# Mutating a nanobody against a PIN domain-containing protein

The target, a PIN domain-containing protein from Alphaproteobacteria, has this sequence: MPCVLDASAVLCLLFSEKGADMVEARLGDASISVVNYTEVLSKLVDRGLDAEEAIRDLSDLDITVLPVGQEVAEEAARLRGLSKEAGLSLGDRFCLALARGLGVPAVTTDRAWKDIAKSAGIKVELVR

The starting nanobody has this sequence: EVQLVESGGGLVQAGGSLRLSCVASGITSPLEVVAWYRQPPGNERDWVATILFDKTNYADSVKGRFTVSRDNAKNTLYLQMNSLEPEDTATYYCWDYYLGIWGQGTLVTVSS

The two are predicted to dock like this:
């Protein structure tokens, strides 16, 4: 079953946090937006990797990276009104917009997504 | 110059079948990430089915009745619709993710 990964889900796997096995089971079906891909890379750099190490580590997961265009960006903006109180970031809204556009669930560790995703007609798989 | 054109819509009796086509022209690479959407009269556009590379996914309302497929040699996306219900009445659109474009739509009307 195809899905899209939030940055939190990928980091959960990379850092072997609770739920990592659930994320690993989804890798064969997973895509990630280039925005969330950048978010993961940035977190790895914050943790002390140089950029080339971060890129190599993430490429080894073999997750399909999808570009984002203007239409996905506009959908991410439309989600702002629904997601504002929950504190979802711009990256979170790109992930949700991609999931909605492709008709696939979004995979995240963040419980705050459940209510907003339901309101927006997006399936969310919570890993944890 | 790049276009998606849907066809195959029409009036059909409940329980009947239709096959929609979406032909892509002016493209330089295969259709890899594509979807069908539908817009019922007076309502918002709803997702129907997606091909994401080698995988497919369907809206719950159409699972088991609709089949999405493609023929890369003809740059064509198909939607086979069986066991049609009046609730399937809508304008059906194809969408290409990488190109970021929609077709102009084909109307399907299911009468009871």
């Amino acid at each position: 079953m195809p899905c899209v990964l939030d940055a939190s889900a990928v980091l959960c796997l990379l850092f072997s946090e609770k739920g990592a096995d659930m994320v690993e089971a989804r890798l064969g079906d997973a895509s990630i937006s280039v925005v969330n891909y950048t978010e993961v890379l940035s977190k790895l750099v914050d943790r002390g990797l140089d950029a080339e190490e971060a890129i190599r580590d993430l490429s080894d997961l073999d997750i399909t990276v999808l570009p984002v265009g203007q239409e996905v960006a506009e959908e991410a903006a439309r989600l702002r009104g629904l997601s504002k109180e929950a504190g979802l970031s711009l990256g979170d809204r790109f992930c949700l917009a991609l999931a909605r556009g492709l008709g696939v669930p979004a995979v995240t560790t963040d419980r705050a997504w459940k209510d907003i995703a339901k309101s927006a007609g997006i399936k969310v798989e919570l890993v944890r | 110059e790049v276009q998606l054109v849907e066809s195959g819509g029409g009036l059909v009796q409940a329980g009947g079948s239709l096959r929609l086509s979406c032909v892509a022209s002016g493209i330089t690479s295969p259709l890899e990430v594509v979807a069908w959407y539908r817009q019922p009269p007076g309502n918002e556009r709803d997702w129907v089915a997606t091909i994401l590379f080698d995988k497919t996914n369907y809206a719950d309302s159409v699972k088991g009745r609709f089949t999405v497929s493609r023929d890369n040699a003809k740059n064509t996306l198909y939607l086979q619709m069986n066991s049609l219900e009046p609730e399937d009445t809508a304008t059906y659109y194809c969408w290409d993710y990488y190109l970021g474009i929609w077709g102009q739509g084909t109307l399907v009307t299911v009468s009871s």

Residues are numbered sequentially along each chain, without an antibody numbering scheme. The site on the target includes the N-terminus around Pro2, a loop at Asp29, a strand from Thr64 to Leu66 followed by Pro67, helical residues Glu71, Val72, Leu98, Gly101 and Leu102, and a loop at Gly103 and Val104. The nanobody meets it with CDR2, CDR3 and several framework residues.

All structures here are computed, as is every verdict on whether binding rises, falls or holds; nothing is measured. Each mutation is made in the working design, the best so far, and compared with it.

## Asn57Ile

Should Asn57Ile go into an affinity-maturation round?

Yes; it is predicted to boost binding. In CDR2, Asn57 rests against the target's Pro2 and hydrogen-bonds to the backbone of Gly103. Isoleucine gives up that bond, keeps Pro2 and adds Val104. Covering these nonpolar neighbours is probably worth more than the polar contact. The working design now carries Ile57.

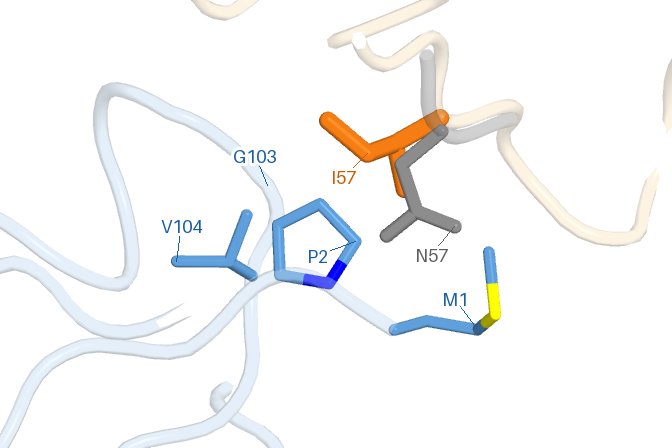
Asn57Ile beside the target's Met1, Pro2, Gly103 and Val104, with the old side chain gray, the new one orange and target residues blue. These views use one predicted model apiece and draw its polar contacts as dashes; the discussion ignores those that don't recur across predictions.

## Tyr97Glu

What is the effect of Tyr97Glu on binding?

Strongly negative, by prediction. Tyr97, in CDR3, lies against the target's Leu66, Pro67 and Leu98 and hydrogen-bonds to the Pro67 backbone. With glutamate, no reliable binding arrangement emerges. Burying a charge in this greasy patch is the likely problem, and Tyr97 stays.

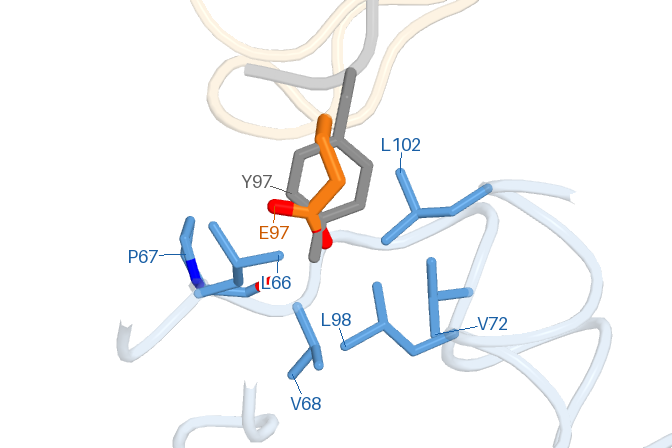
Tyr97Glu with the target's Leu66, Pro67, Val72, Leu98 and Leu102.

## Trp95Gln

How does Trp95Gln affect complex formation?

It is predicted to disfavour the complex heavily. Trp95, in CDR3, hydrogen-bonds to the target's Glu71 and leans on Leu102, whereas glutamine only grazes Glu71. The smaller, polar side chain probably cannot replace the broad indole surface, so tryptophan is kept.

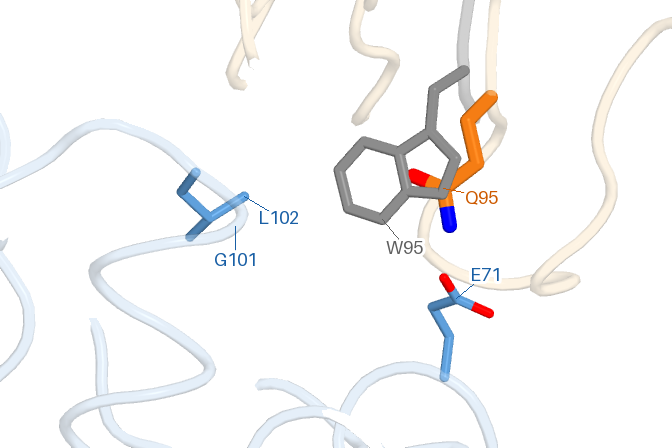
Trp95Gln with the target's Glu71, Gly101 and Leu102.

## Thr50Glu

What is the binding consequence of Thr50Glu?

A steep predicted decline. Thr50, in CDR2, touches the target's Leu102 and hydrogen-bonds to its backbone. The glutamate design cannot be placed on the target with confidence, perhaps because a long, charged side chain cannot reproduce this short-range bond. The mutation is dropped.

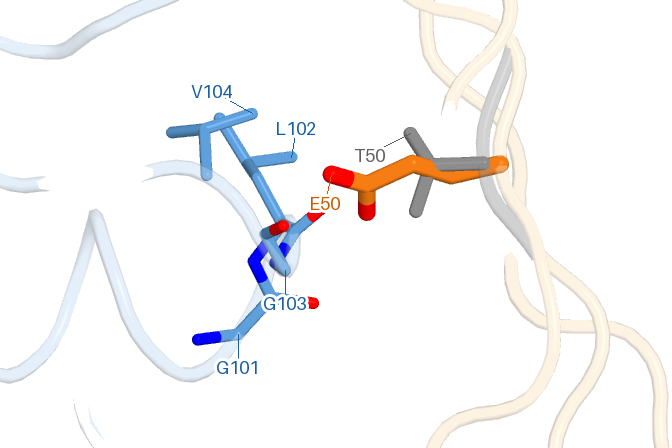
Thr50Glu, laid onto the earlier design's pose, near the target's Gly101 to Val104.

## Tyr97Met

Does binding get better or worse with Tyr97Met?

Worse, according to the prediction. Methionine keeps the target's Leu66, Pro67 and Leu98 and adds Leu102, but cannot make tyrosine's hydrogen bond. Elsewhere, the binder's Tyr37 gains contact with the target's Gly101, while binder Asp60 loses its salt bridge to target Lys123 and binder Trp95 its bond to target Glu71. These changes do not single out a cause. The working design is unchanged.

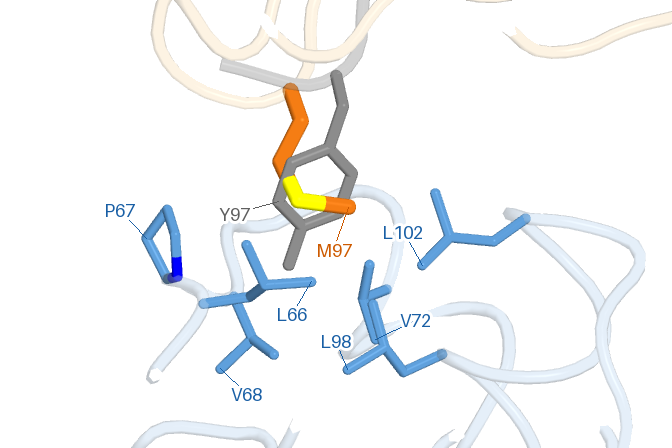
Tyr97Met with the target's Leu66, Pro67, Leu98 and Leu102.

## Tyr97Asp

Does Tyr97Asp belong in an affinity-maturation round?

No; it is expected to undermine binding severely. Tyrosine's hold on the target's Leu66, Pro67 and Leu98 gives way to a design with no dependable placement. Two acids of different length now fare alike, which suggests that this patch rejects negative charge.

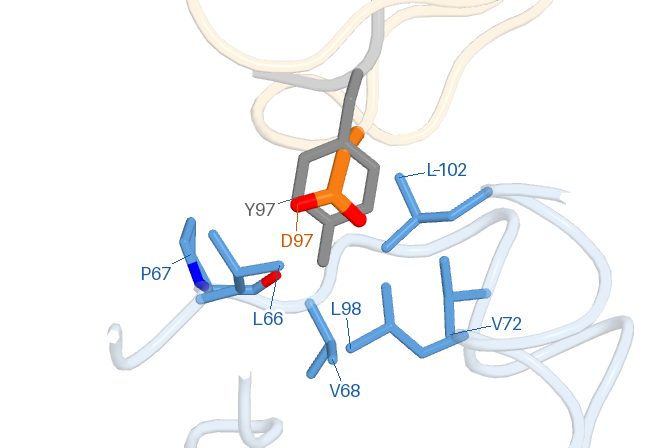
Tyr97Asp with the target's Leu66, Pro67, Val72 and Leu98.

## Tyr97Leu

What effect does Tyr97Leu have on binding?

A positive one, as modelled. Leucine retains the target's Leu66, Pro67 and Leu98 without tyrosine's hydrogen bond. The links from binder Asp60 and Trp95 to target Lys123 and Glu71 disappear, just as with methionine, so those losses alone cannot explain methionine's decline. Compact, branched leucine may fit the patch better than a flexible chain or a large ring. Leu97 joins Ile57 in the working design.

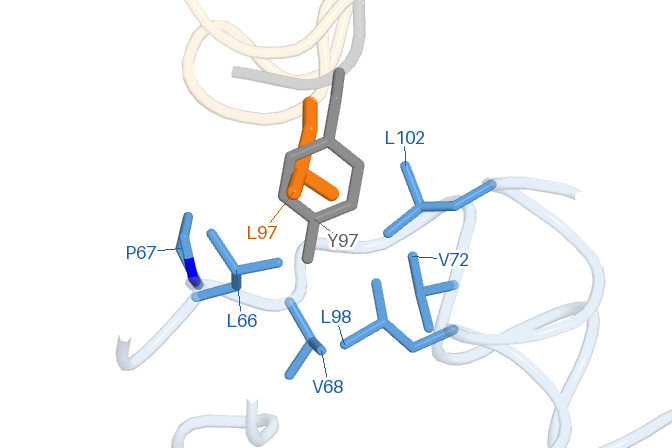
Tyr97Leu with the target's Leu66, Pro67, Val72 and Leu98.

## Tyr98Arg

What does Tyr98Arg do to complex formation?

It is predicted to leave it about the same. The binder's Tyr98, in CDR3, covers the target's Leu66 and Pro67. Arginine keeps only Pro67, which neighbouring Leu97 stops touching. The position may be exposed enough for arginine's stem to rest on the target while its charge stays in water. With no clear gain, Tyr98 remains.

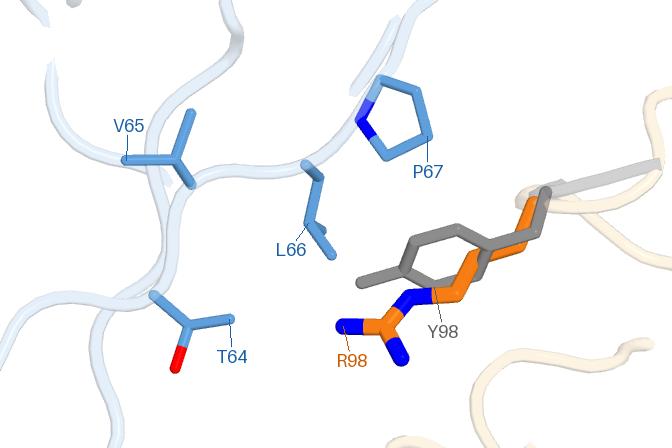
Tyr98Arg beside the target's Thr64 to Pro67.

## Val33Phe

What follows for binding from Val33Phe?

A large predicted decline. Val33, in CDR1, only brushes the target's Leu66 and Leu102, and with phenylalanine no convincing complex is found. A light contact need not mean spare room: the ring probably crowds the interface. Valine stays.

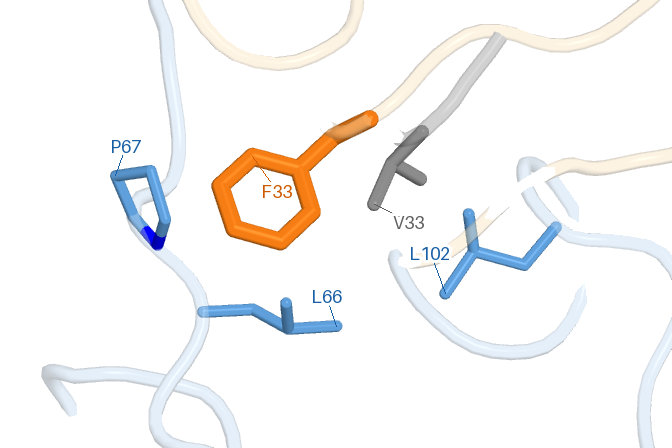
Val33Phe with the target's Leu66, Pro67 and Leu102.

## Ile101Arg

Is binding better or worse with Ile101Arg?

Worse, the modelling suggests. The binder's Ile101, in CDR3, has only marginal contact with the target's Glu71. Arginine could in principle pair with that acid, but makes no lasting contact with the target. So small a change in contacts leaves the decline unexplained, and Ile101 is retained.

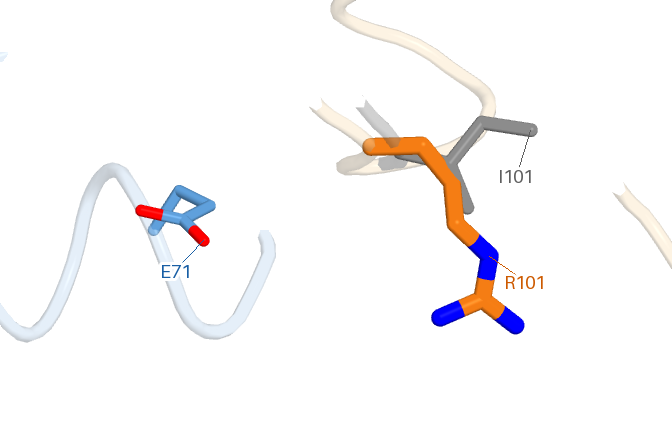
Ile101Arg near the target's Glu71.

## Leu52Asn

Should Leu52Asn be taken into affinity maturation?

No; it is predicted to weaken binding greatly. Leu52, in CDR2, sits against the target's Pro2, while the asparagine design finds no trustworthy orientation. The two side chains are similar in size, so a polar amide in a nonpolar spot is the likely cause.

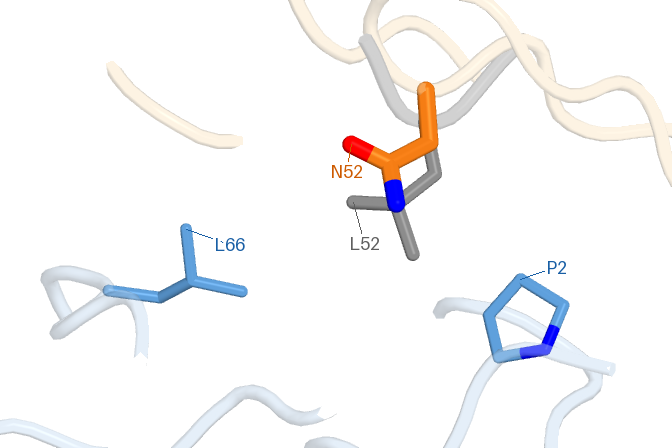
Leu52Asn, laid onto the earlier design's pose, near the target's Pro2 and Leu66.

## Tyr98Phe

What is the effect of Tyr98Phe on binding?

Negative, by prediction. Phenylalanine covers the target's Leu66 and Pro67 as tyrosine does, though the binder's Leu97 loses Pro67. Arginine brings the same loss without a decline, so the contacts do not account for this result. A polar tip, which tyrosine and arginine share, may suit the position. Tyr98 is kept.

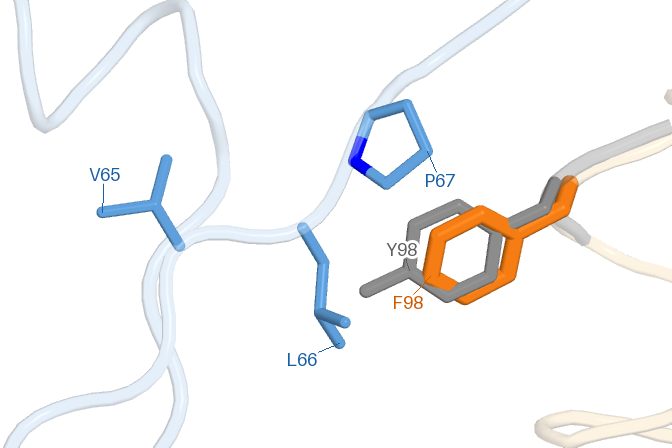
Tyr98Phe with the target's Val65, Leu66 and Pro67.

## Thr50Val

How does complex formation respond to Thr50Val?

It is predicted to be strongly disfavoured. Valine has threonine's shape but no hydroxyl. It loses the bond and the contact with the target's Leu102, meeting Pro2 instead as the nanobody shifts.

In the new position, binder Val33, Ala35 and Asp46 reach target Leu66, Leu102 and Lys123 respectively, but binder Trp47 leaves Leu102, and binder Leu52 and Lys55 leave Pro2. The hydroxyl therefore appears to anchor the original arrangement, and Thr50 stays.

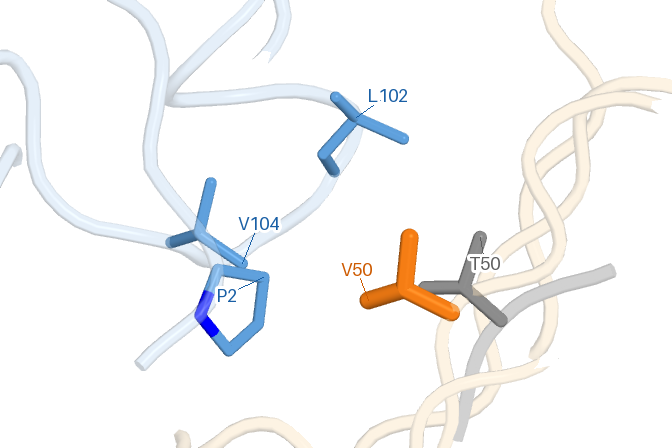
Thr50Val with the target's Pro2, Leu102 and Val104, the old binder laid onto the new pose.

## Leu97Pro

What is the consequence of Leu97Pro for binding?

A sharp computed decline. Proline keeps the target's Leu98, adds Leu102 and makes a backbone-to-backbone hydrogen bond with Gly69, but abandons Leu66 and Pro67. Binder Val33 gains target Leu102 and binder Trp95 gains Val72 and Gly101, while binder Leu52 loses Pro2. The new contacts seem not to compensate, perhaps because proline lacks leucine's reach and constrains CDR3. Leu97 remains.

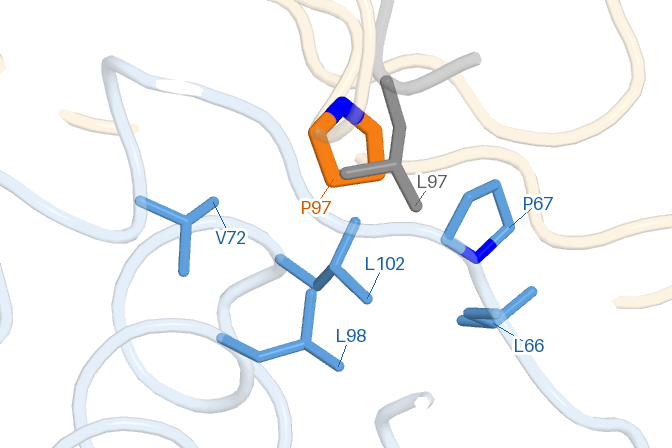
Leu97Pro with the target's Leu66, Pro67, Val72, Leu98 and Leu102.

## Gly100Leu

Does binding to the target get worse or better with Gly100Leu?

Much worse, in the prediction. The binder's Gly100, in CDR3, just skims the target's Glu71. Leucine reaches the target's Gly69, but binder Leu97 then loses target Leu98. The loop may need glycine's small size or backbone freedom to seat Leu97. The mutation is set aside.

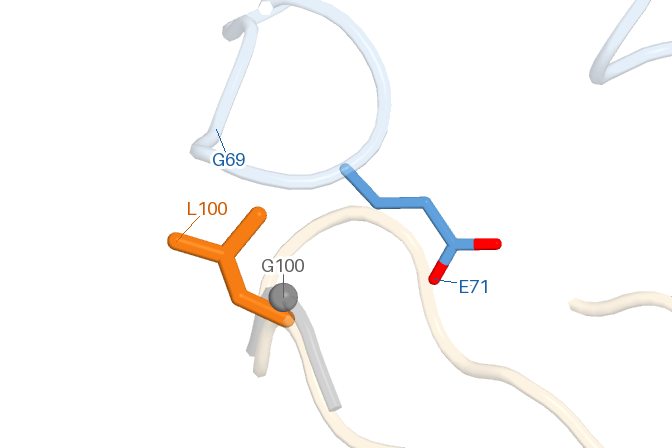
Gly100Leu near the target's Gly69 and Glu71.

## Thr50Ile

Is Thr50Ile one to include in affinity maturation?

No; predicted binding falls steeply. Like valine, isoleucine trades the target's Leu102 and its backbone bond for Pro2, and the nanobody moves. Binder Trp47 swaps target Leu102 and Gly103 for Pro2, and binder Tyr37 loses its bond to the Gly101 backbone. New contacts from binder Val33 to target Leu66 and from binder Lys55 to the Gly28 backbone do not rescue it. Every replacement tried for Thr50 lacks its hydroxyl, the likeliest shared cause.

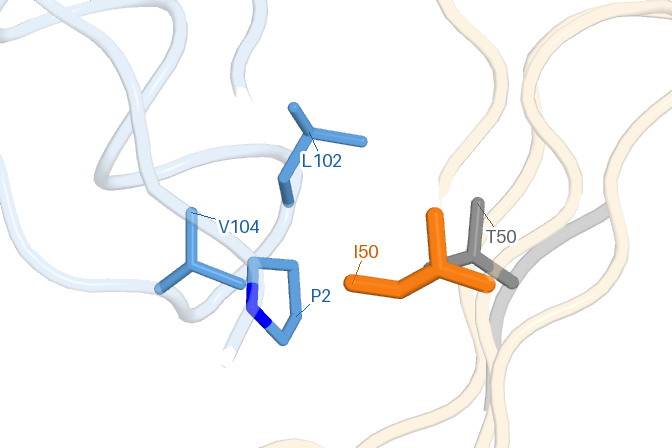
Thr50Ile with the target's Pro2, Leu102 and Val104, the old binder laid onto the new pose.

## Leu52Ile

What effect on binding comes from Leu52Ile?

A positive predicted effect. Where leucine presses on the target's Pro2, isoleucine lightly touches Pro2, Ser31, Leu102 and Val104. Around it, binder Val33 gains target Leu102, Ile57 gains Met1, and Lys55 moves from Pro2 to lie along Asp29, while Phe53 loses Leu66. Unlike asparagine, isoleucine keeps the spot nonpolar, and its different branching may let its neighbours settle better. Ile52 enters the working design.

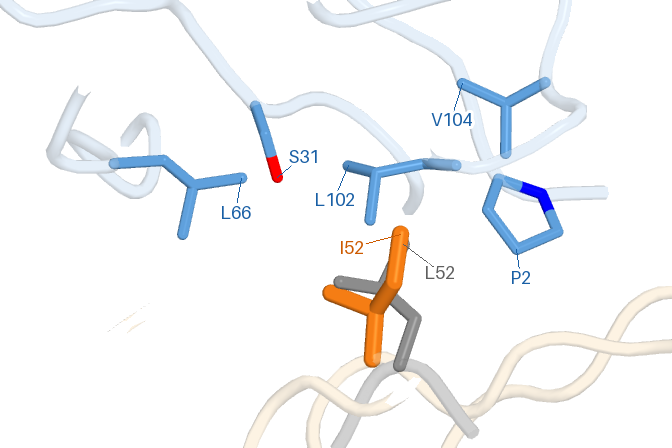
Leu52Ile with the target's Pro2, Ser31, Leu66, Leu102 and Val104.

## Phe53Tyr

What is the outcome of Phe53Tyr for complex formation?

It is predicted to be essentially unaffected. Either ring at this CDR2 position rests on the target's Thr64, and the added hydroxyl makes no new bond to the target. The binder's Val33 loses target Leu102, with little apparent cost. Phe53 is retained.

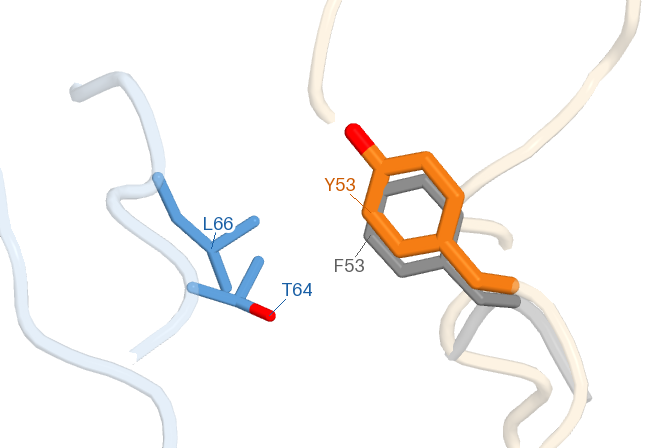
Phe53Tyr with the target's Thr64 and Leu66.

## The resulting design

The best design carries Leu52Ile, Asn57Ile and Tyr97Leu. It is predicted to bind far better than the starting nanobody, with a confidently modelled interface.

Its sequence is: EVQLVESGGGLVQAGGSLRLSCVASGITSPLEVVAWYRQPPGNERDWVATIIFDKTIYADSVKGRFTVSRDNAKNTLYLQMNSLEPEDTATYYCWDLYLGIWGQGTLVTVSS

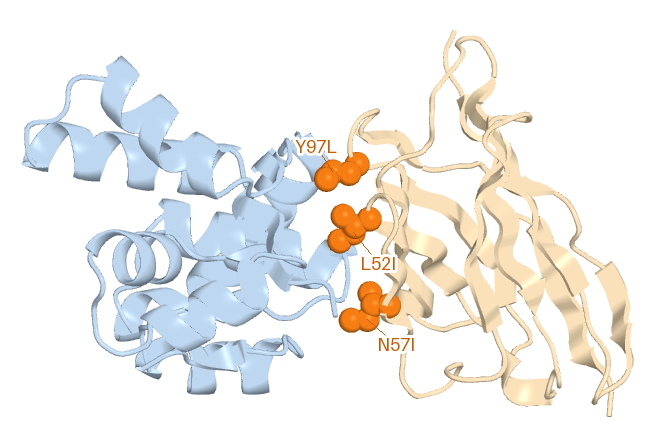
The whole final complex, with the target pale blue, the binder pale orange and the side chains of Ile52, Ile57 and Leu97 as orange spheres.

## What this target wants from a binder

The predictions favour well-fitted hydrophobic side chains in two areas. Binder Leu97 covers the target's Leu66, Pro67 and Leu98, with the large ring of binder Trp95 against Val72 and Gly101. In CDR2, isoleucines at 52 and 57 suit the surface around the target's Pro2 and Val104.

Polar contacts appear to hold the nanobody in register. Binder Thr50 and Trp47 bond to the backbone of target Leu102, and binder Tyr37 to that of Gly101. Binder Lys55 pairs with target Asp29, and binder Trp102 with Glu71. Of these binder residues only Thr50 is varied, and the predictions strongly favour keeping its hydroxyl.

There is some latitude at binder position 53, which takes phenylalanine or tyrosine, and at 98, which takes tyrosine or arginine but fares worse with phenylalanine. The predictions argue against acids, proline or methionine at 97, polar amides at 52 and 95, added bulk at Val33 or Gly100, and arginine at 101.